The target is the polyhydroxyalkanoic acid system protein from Bradymonadaceae.

Target sequence: MADITIRRAHGMDHAEAKDKVHQIVDDLDYVDTAKWNGDGTKADIKGKGFKGDVAVTDTELVVNINLKLFAKPLKGKIEDQINKRMDSYFA

Starting antibody Fv, with heavy (HC) and light (LC) chains each numbered sequentially: VH: EVQLVESGGGLVQPGRSLRLSCTTSGFTLSRYDISWFRQAPGKGLEWVGFIMFILGVTTAEYAAFVKGRFTISRDDSRSIAYLQMTSLKPEDTAVYYCSRTDDNGTAFAYWGQGTLVTVSS VL: DILMTQTPLSLSVTPGQPASISCKSSQSLVDSDGDIYLYWYLQKPGQSPQLLIYEASNRASGVPERFSGSGSGTDFTLKIRRVEAEDVGVYYCMQAYGVTRTFGQGTKVEIK

Here is the predicted structure of the unmutated complex.
């Protein structure tokens, strides 16, 4: 079970949603690595204090984050910021 | 090269405030964690707190003895981290060090030279 | 807070002889991925601390091979295979398991 799971309905067609999620991942400068699957619908991401994945389905964007031990007490602050950032992308 | 230089130490009366600076170079401050440590004369090392950057979030955590008296902040445009100390006590007398973490947030390979704070009447 | 206990607190060593320092933590410093959050520092007289060993057993950059770290769980050891004059100072173990950081009391190493 991921430490943080965030889901957002995107309201876009599949091609638009894929383009958007790639733009979002590319804009995240705190992501050290991103490894996309063969059809570009899911990325495994890593950075300081975390690993996770970002996926797009026909209907929603799904973000899963696992935190390293030293970052777990910060889960609430991190989740709040991710939610605010997602709100700005899908406003 | 990574460098950290502490400044702002000196003699201060009990109950007063003092701000220490940690001037950094050789890395992008907004991307890294800065920790403050202290060492009272003739005593061991003690962690004071840190300001960390995780998943786009900047936040600070403190050792229990701080009890809300100290605040760690930073000015990314000037590459300076700060330790604001208030309600200072004689037991806060120490050399204060700033240090930058490794990429995992746990190892402190880069240290400044320290700055002495003396809290005395 | 995780309590860190070092033994001995003072050690007097003949040059060229081995030295061993023990560090015990009040709880395991190993996470579910197997990572170990135990670190060793040396503070030479009049200097800032310097990192010697990270994650229990890895030498930091520039640290001579005579230094080695070992242990897991709650019991950790720093060894100096052959002590040299430049090794004098105070050795600290530190935990970085959770959000806090705690040092041992320090072990002062002197040449006799």
């Amino acid at each position: 079970m991921a430490d943080i799971t965030i889901r957002r309905a995107h309201g876009m067609d599949h091609a638009e949603a894929k383009d958007k999620v790639h733009q979002i991942v590319d804009d995240l400068d705190y992501v050290d690595t991103a490894k996309w699957n063969g059809d570009g619908t899911k990325a495994d991401i890593k950075g300081k204090g975390f690993k996770g994945d970002v996926a797009v389905t026909d209907t929603e964007l799904v973000v899963n984050i696992n935190l390293k031990l030293f970052a777990k007490p910060l889960k609430g602050k991190i989740e709040d910021q991710i939610n605010k950032r997602m709100d700005s992308y899908f406003a | 090269e990574v460098q950290l230089v502490e400044s702002g130490g000196g003699l201060v009366q009990p109950g007063r405030s003092l701000r220490l600076s940690c001037t950094t170079s050789g890395f992008t401050l907004s991307r890294y964690d800065i920790s403050w440590f202290r060492q009272a004369p003739g005593k061991g090392l003690e962690w004071v707190g840190f300001i960390m950057f995780i998943l786009g979030v900047t936040t600070a955590e403190y050792a229990a003895f701080v009890k809300g008296r100290f605040t760690i902040s930073r000015d990314d445009s000037r590459s300076i981290a700060y330790l604001q100390m208030t309600s200072l006590k004689p037991e806060d007398t120490a050399v204060y060090y700033c240090s930058r973490t490794d990429d995992n947030g746990t190892a402190f390979a880069y240290w400044g030279q320290g700055t002495l704070v003396t809290v005395s009447s | 807070d995780i309590l860190m206990t070092q033994t001995p607190l003072s050690l007097s060593v003949t040059p060229g002889q081995p030295a061993s320092i023990s560090c015990k933590s009040s709880q395991s410093l190993v996470d579910s991925d197997g990572d170990i959050y135990l670190y060793w520092y040396l503070q030479k007289p009049g200097q800032s601390p310097q990192l010697l060993i990270y994650e229990a057993s890895n030498r930091a950059s520039g640290v001579p091979e005579r230094f080695s770290g070992s242990g897991s769980g709650t019991d950790f050891t720093l060894k100096i295979r052959r002590v040299e004059a430049e090794d004098v100072g105070v050795y600290y173990c530190m935990q970085a398991y959770g959000v806090t950081r705690t040092f041992g009391q320090g072990t002062k190493v002197e040449i006799k």

Every structure and outcome here comes from computation, and none from a measurement of binding.

## Glutamine at HC 57

What happens when HC Val57, in CDR-H2, changes to Gln? The edit is predicted to be harmless but no help, so the starting design remains the reference. Valine lies against the target's Lys77, Ile78 and Gln81, while the more polar glutamine keeps only Gln81. Target Lys77 also trades a hydrogen bond with HC Thr59 for a salt bridge with HC Glu61, which may offset the lost packing.

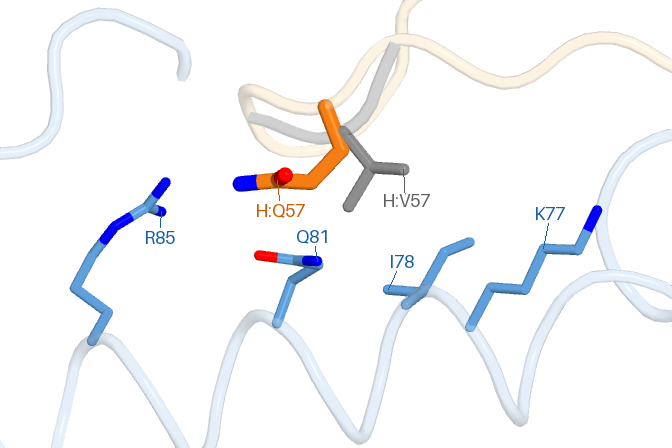
HC Val57 (gray) to Gln (orange), with target Lys77, Ile78 and Gln81 in blue. These views use one predicted model apiece and draw its polar contacts as dashes; the text follows the consensus of the predictions, so the two can differ.

## Phenylalanine at HC 54

How does HC Ile54 to Phe fare in the same loop? Predicted affinity is lower, and the reference stands. The ring keeps the target's Phe70 and Ile78, leaves Lys48, and reaches Gly49, Phe50, Leu67 and Ala71. However, target Lys48 loses its salt bridge with HC Asp33 and its hydrogen bond to the HC Phe53 backbone. Those polar links seem to be worth more than the extra packing.

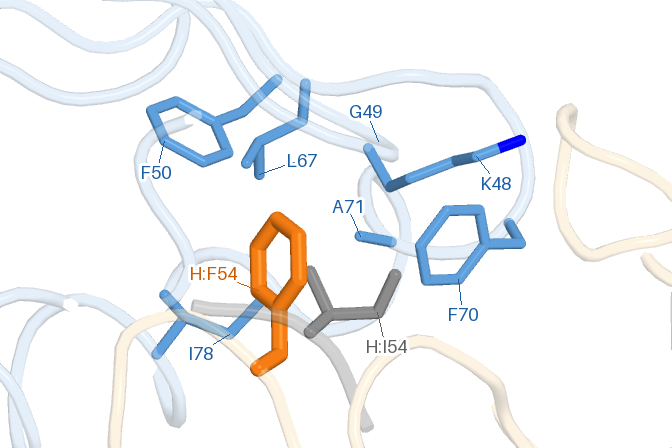
HC Ile54 to Phe among target Lys48, Phe50, Phe70 and Ile78.

## Valine at HC 54

And HC Ile54 to Val? This candidate is favored by the calculation and becomes the reference. Shorter by one carbon, the side chain shifts from the target's Lys48 and Phe70 to Ala71 and Leu74, keeping Ile78. A compact hydrophobic residue appears to suit this helical surface, and the polar links to Lys48 survive.

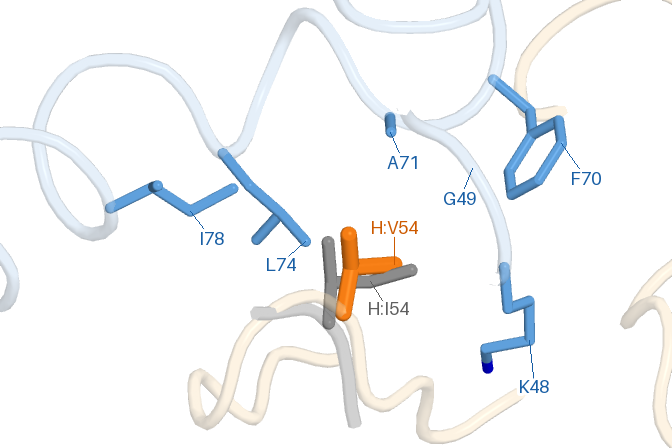
HC Ile54 to Val beside target Ala71, Leu74 and Ile78.

## Glycine at HC 31

What does HC Arg31 to Gly do in CDR-H1? Predicted affinity is about the same, so arginine stays. Although it pairs with target Asp29 in the starting design, in the current reference it only grazes target Tyr30. Glycine makes no lasting contact, but there is apparently little to lose.

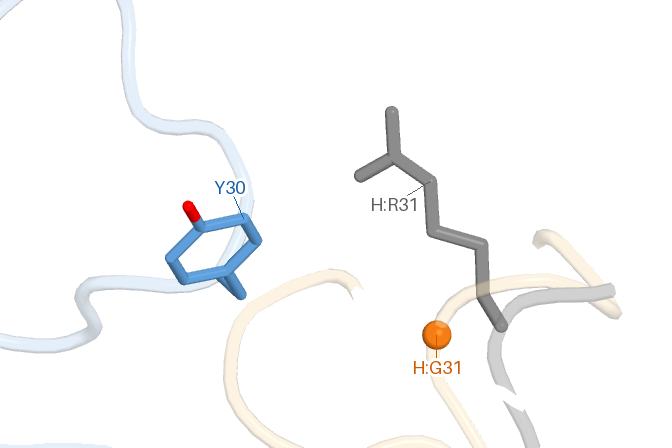
HC Arg31 to Gly near target Tyr30.

## Tryptophan at HC 105

How does the complex respond to HC Gly105 to Trp, in CDR-H3? The calculation has no real preference, and the edit is set aside. Glycine just brushes the target's Lys48, whereas tryptophan rests against Gly47, Lys48 and Phe70. There is room for a large ring, yet covering more surface brings no predicted gain.

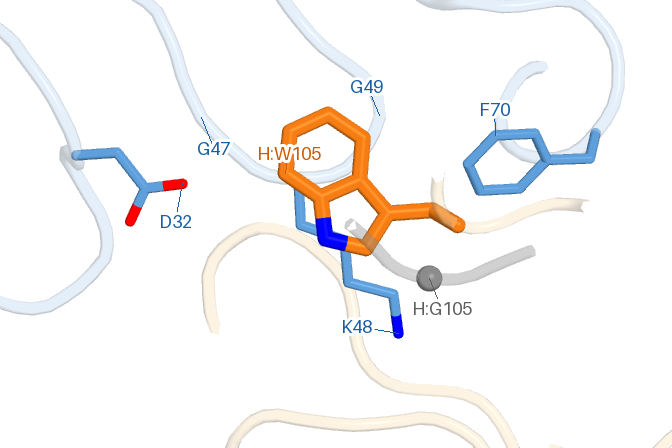
HC Gly105 to Trp with target Gly47, Lys48 and Phe70.

## Valine at LC 97

What comes of LC Tyr97 to Val, in CDR-L3? It is predicted to be neutral, leaving the reference as it is. Both side chains lean on target Leu69. With valine, a hydrogen bond joins this residue's backbone to that of target Phe70, while HC Val54 loses touch with target Ala71. The gain and loss may cancel.

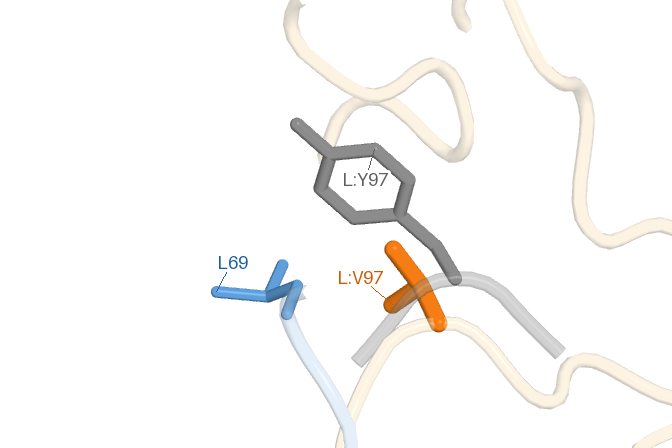
LC Tyr97 to Val next to target Leu69.

## HC 33, HC 103 and LC 31

What if HC Asp33 to Tyr, HC Asp103 to Glu and LC Asp31 to Gln come together? They are predicted to destabilize the complex and are dropped. HC Tyr33 replaces the salt bridge to target Lys48 with a hydrogen bond to its backbone and packing against target Phe70. LC Gln31 gives up the bridge to target Lys68 and sits against Leu69 instead.

HC Glu103 gains a backbone hydrogen bond to target Lys48, but HC Phe53 loses its own, and some CDR-H2 packing goes too. A new bridge from HC Arg31 to target Asp32 does not make up the difference. Losing charge partners for the lysines is a plausible cause, though no edit is tested alone.

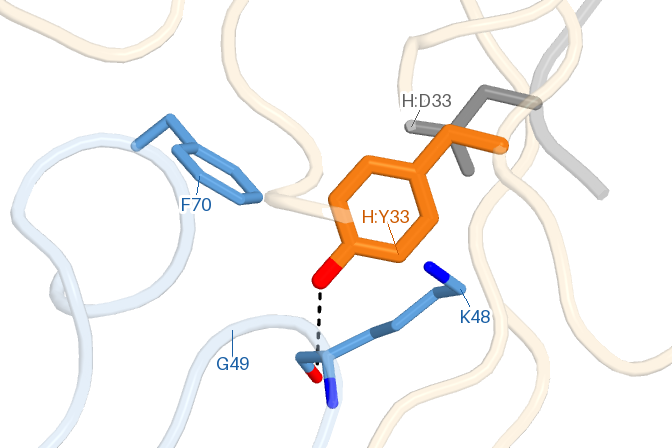
HC Asp33 to Tyr with target Lys48, Gly49 and Phe70.

## Leucine at LC 98

Where does LC Gly98 to Leu lead? By the model, this candidate is about as likely to bind as the reference, so glycine remains. A glancing approach to the target's Leu69 and Phe70 becomes real packing against Leu69, and LC Tyr37 settles against Phe70. The contacts do not explain why this earns nothing.

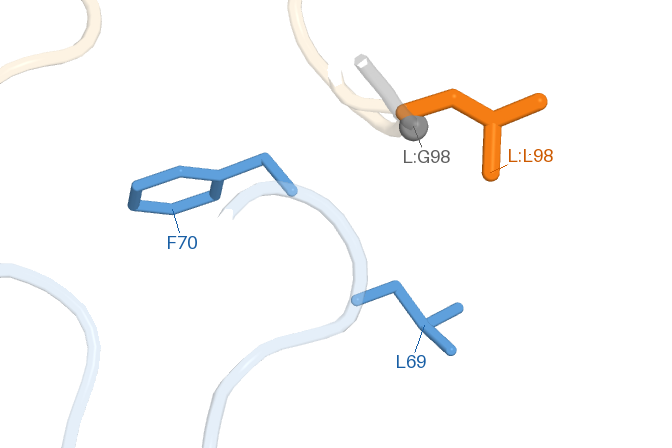
LC Gly98 to Leu beside target Leu69 and Phe70.

## HC 53, 55 and 105

How do HC Phe53 to Asn, HC Leu55 to Gly and HC Gly105 to Ala fare as a set? Predicted affinity is far lower, and none is kept. HC Asn53 preserves the backbone hydrogen bond to target Lys48 but loses the ring's contact with Tyr30. HC Gly55 has no side chain to fill leucine's place against target Phe50 and Ile78.

HC Met52 and Val57 also let go of target Leu74 and Gln81, respectively, while HC Ala105 adds contact with target Lys48. Stripping hydrophobic bulk from CDR-H2 probably drives the loss, and glycine may loosen the loop as well.

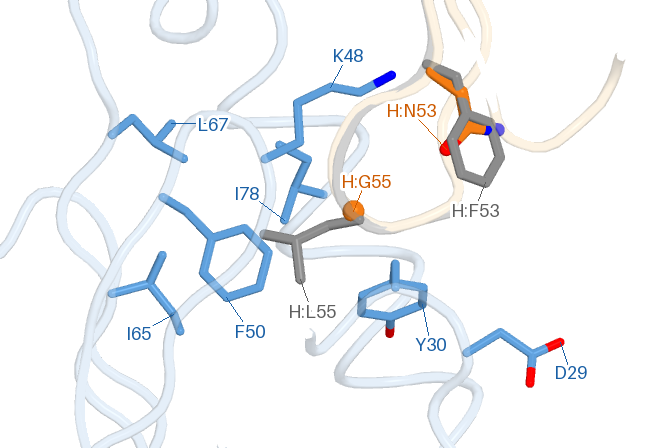
HC Leu55 to Gly and Phe53 to Asn, with target Tyr30, Lys48, Phe50 and Ile78.

## HC 29, HC 55 and LC 96

What about HC Leu29 to Ile, HC Leu55 to Met and LC Ala96 to Gly? The combination is predicted to be helpful, and all three edits enter the reference. Methionine keeps leucine's contacts with the target's Phe50 and Ile78 and extends to Tyr30 and Ile65. Its flexible, unbranched chain may fit this hydrophobic patch more closely. The other two positions make no consistent target contact before or after, although they could contribute indirectly.

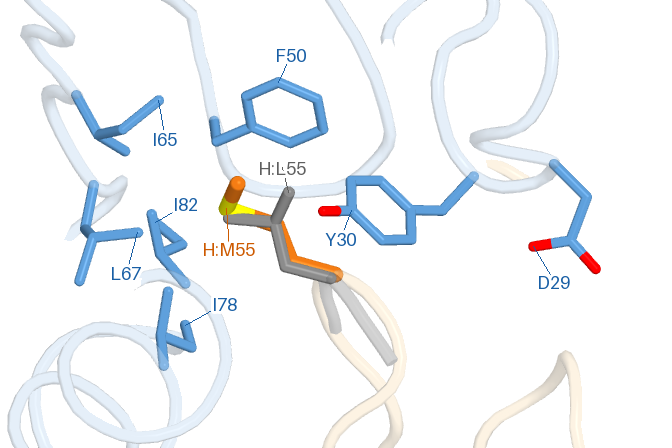
HC Leu55 to Met among target Tyr30, Phe50, Ile65 and Ile78.

## Phenylalanine at LC 37

What is the effect of LC Tyr37 to Phe, in CDR-L1? Predicted affinity holds level, and tyrosine is retained. Tyrosine skims the target's Lys68, whereas phenylalanine meets Phe70. The hydroxyl seems dispensable, and the new contact between rings offers no evident advantage.

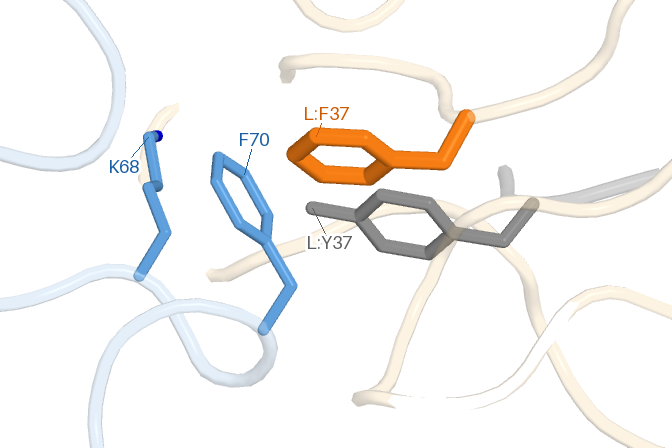
LC Tyr37 to Phe near target Lys68 and Phe70.

## HC 31, 55 and 56

What follows from HC Arg31 to Lys, HC Met55 to Leu and HC Gly56 to Ala? This candidate is disfavored by the calculation, so the reference is unchanged. Lysine keeps the salt bridge to target Asp29 but lacks arginine's hydrogen bond to that residue's backbone. Leucine no longer reaches target Ile65. Alanine touches target Tyr30, while glycine's backbone hydrogen bond to target Gln81 disappears. Each edit gives something up, so the blame cannot be assigned to one.

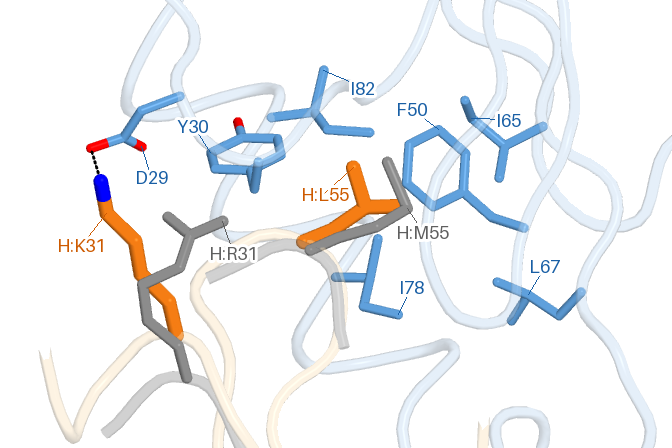
HC Met55 to Leu and Arg31 to Lys, with target Asp29, Tyr30, Phe50 and Ile65.

## Valine at HC 53

How does HC Phe53 to Val turn out? Predicted affinity is higher, and valine joins the reference. Both residues hydrogen bond to target Lys48 through the backbone, and in this background phenylalanine already lacks its earlier packing against target Tyr30. The ring may therefore be expendable. Still, the contacts do not explain the gain, since the only change is the loss of the HC Gly56 backbone bond to target Gln81.

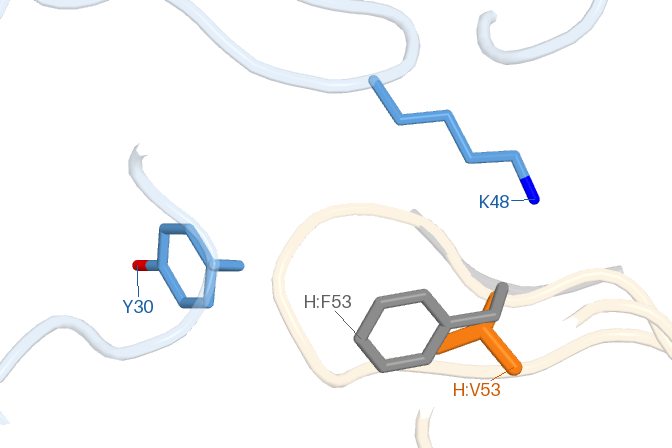
HC Phe53 to Val beside target Tyr30 and Lys48.

## HC 52, 58 and 104

What do HC Met52 to Leu, HC Thr58 to Ser and HC Asn104 to His do together? They are predicted to stabilize the complex, and all are carried forward. Leucine holds on to target Phe70 and adds Leu74. Serine preserves threonine's backbone hydrogen bond to target Lys77, while histidine loses asparagine's faint contact with target Asp32. Fuller hydrophobic packing at HC 52 is a reasonable explanation, but this candidate does not isolate it.

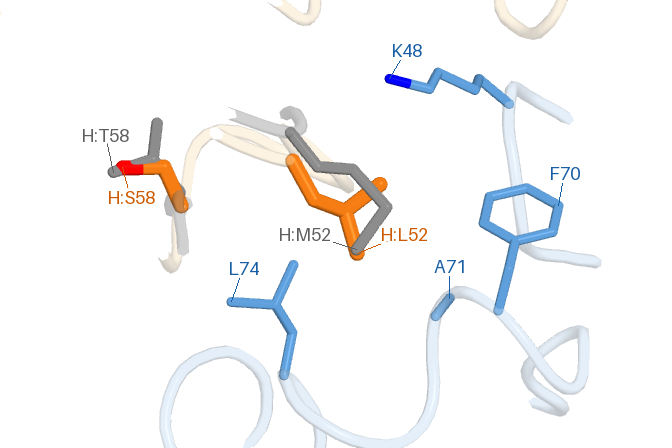
HC Met52 to Leu and Thr58 to Ser, with target Phe70, Ala71 and Leu74.

## Phenylalanine at HC 56

What does HC Gly56 to Phe bring? The edit is predicted to be harmful and is left out. Glycine hardly meets the target's Tyr30, while phenylalanine presses against both Tyr30 and Arg85, so contacts alone do not account for the result. Perhaps the loop needs a backbone shape that glycine adopts more easily.

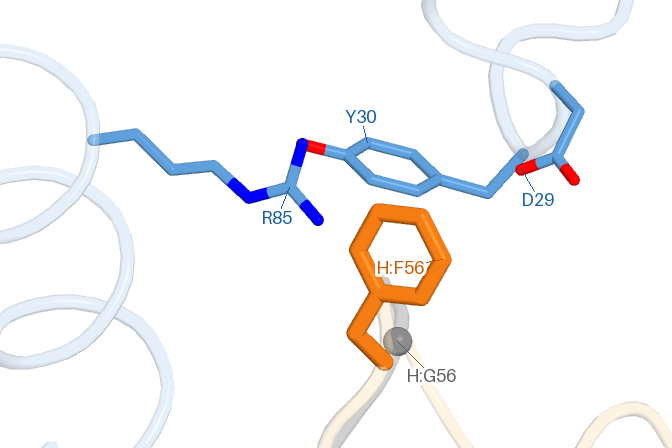
HC Gly56 to Phe near target Asp29, Tyr30 and Arg85.

## HC 52, 56 and 58

How does a candidate with HC Leu52 to Ile, HC Gly56 to Trp and HC Ser58 to Val compare? It is much less likely to bind, by the model, and the reference stays. Tryptophan spreads across the target's Leu28, Tyr30, Gln81 and Arg85. Meanwhile, isoleucine loses target Leu74 and scarcely reaches Phe70, and valine lacks the backbone hydrogen bond to target Lys77.

Target Tyr30 switches from HC Met55 to HC Val53, HC Val57 leaves target Gln81, and LC Tyr37 leaves target Phe70. Together, the bulky ring and the two beta-branched residues may unseat CDR-H2.

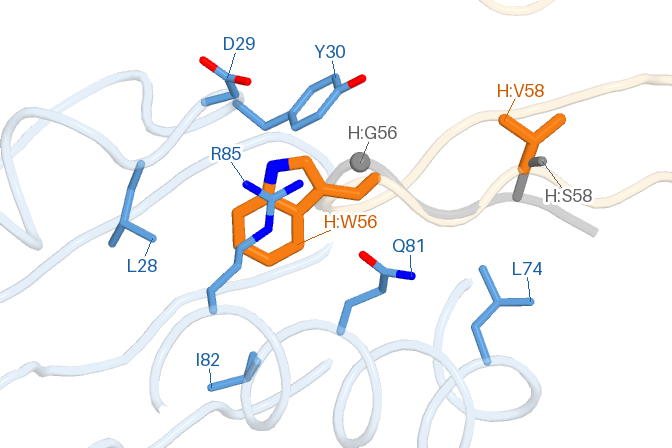
HC Gly56 to Trp and Ser58 to Val, with target Leu28, Tyr30, Gln81 and Arg85.

## Lysine at HC 33

What happens with HC Asp33 to Lys? Predicted affinity is much lower, so aspartate is kept. The salt bridge to target Lys48 vanishes, and the new lysine lies against target Phe70. HC Arg31 and Tyr32 pick up contacts, but HC Leu52 loses target Leu74, and the backbone hydrogen bonds of HC Val53 and Ser58 break. Putting a positive charge beside Lys48 probably turns attraction into repulsion and disturbs the neighboring loop.

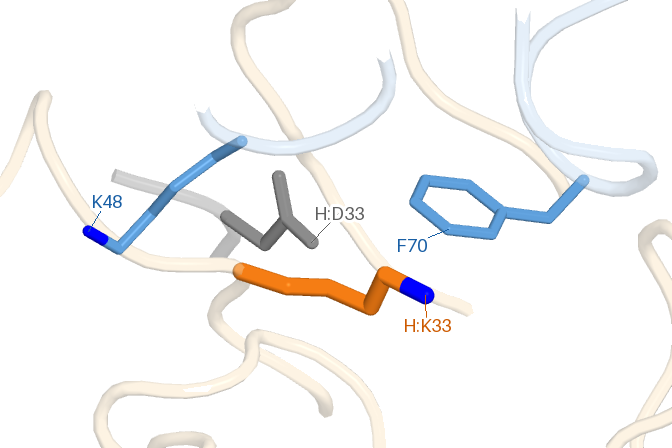
HC Asp33 to Lys with target Lys48 and Phe70.

## The resulting design

The best design carries HC Leu29 to Ile, Met52 to Leu, Phe53 to Val, Ile54 to Val, Leu55 to Met, Thr58 to Ser and Asn104 to His, plus LC Ala96 to Gly. Its predicted affinity is far higher than that of the starting design, and its interface is modelled with confidence.

Final sequence: VH: EVQLVESGGGLVQPGRSLRLSCTTSGFTISRYDISWFRQAPGKGLEWVGFILVVMGVSTAEYAAFVKGRFTISRDDSRSIAYLQMTSLKPEDTAVYYCSRTDDHGTAFAYWGQGTLVTVSS VL: DILMTQTPLSLSVTPGQPASISCKSSQSLVDSDGDIYLYWYLQKPGQSPQLLIYEASNRASGVPERFSGSGSGTDFTLKIRRVEAEDVGVYYCMQGYGVTRTFGQGTKVEIK

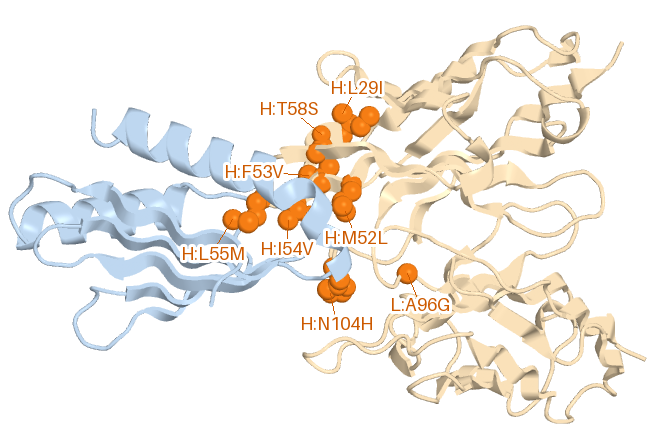
The final complex, with the target pale blue, the binder pale orange and side chains that differ from the start as orange spheres.

## What this target wants

The predictions favor a CDR-H2 of modestly sized hydrophobic residues. HC Leu52, Val54 and Val57 cover the target's helical surface around Phe70, Leu74 and Ile78, while flexible HC Met55 reaches target Tyr30, Phe50 and Ile65. HC 53 and 58 bond through their backbones, and valine and serine serve well there. HC 56 is best left as glycine, since every candidate that replaces it is disfavored.

Around this core, the calculation favors complementary charges, above all HC Asp33 opposite target Lys48. The best design also keeps LC Asp31, Asp33 and Asp35 around target Lys68. HC Arg31 pairs with target Asp29, though it appears less essential.

The predictions argue against neutralizing or reversing the acidic partners of those lysines, hollowing out CDR-H2, or placing aromatic rings at HC 54 or 56. Added packing at HC 105, LC 37 or LC 98 makes little predicted difference. A close fit in CDR-H2 that preserves the polar links to target Lys48 appears to matter more than touching more of the target.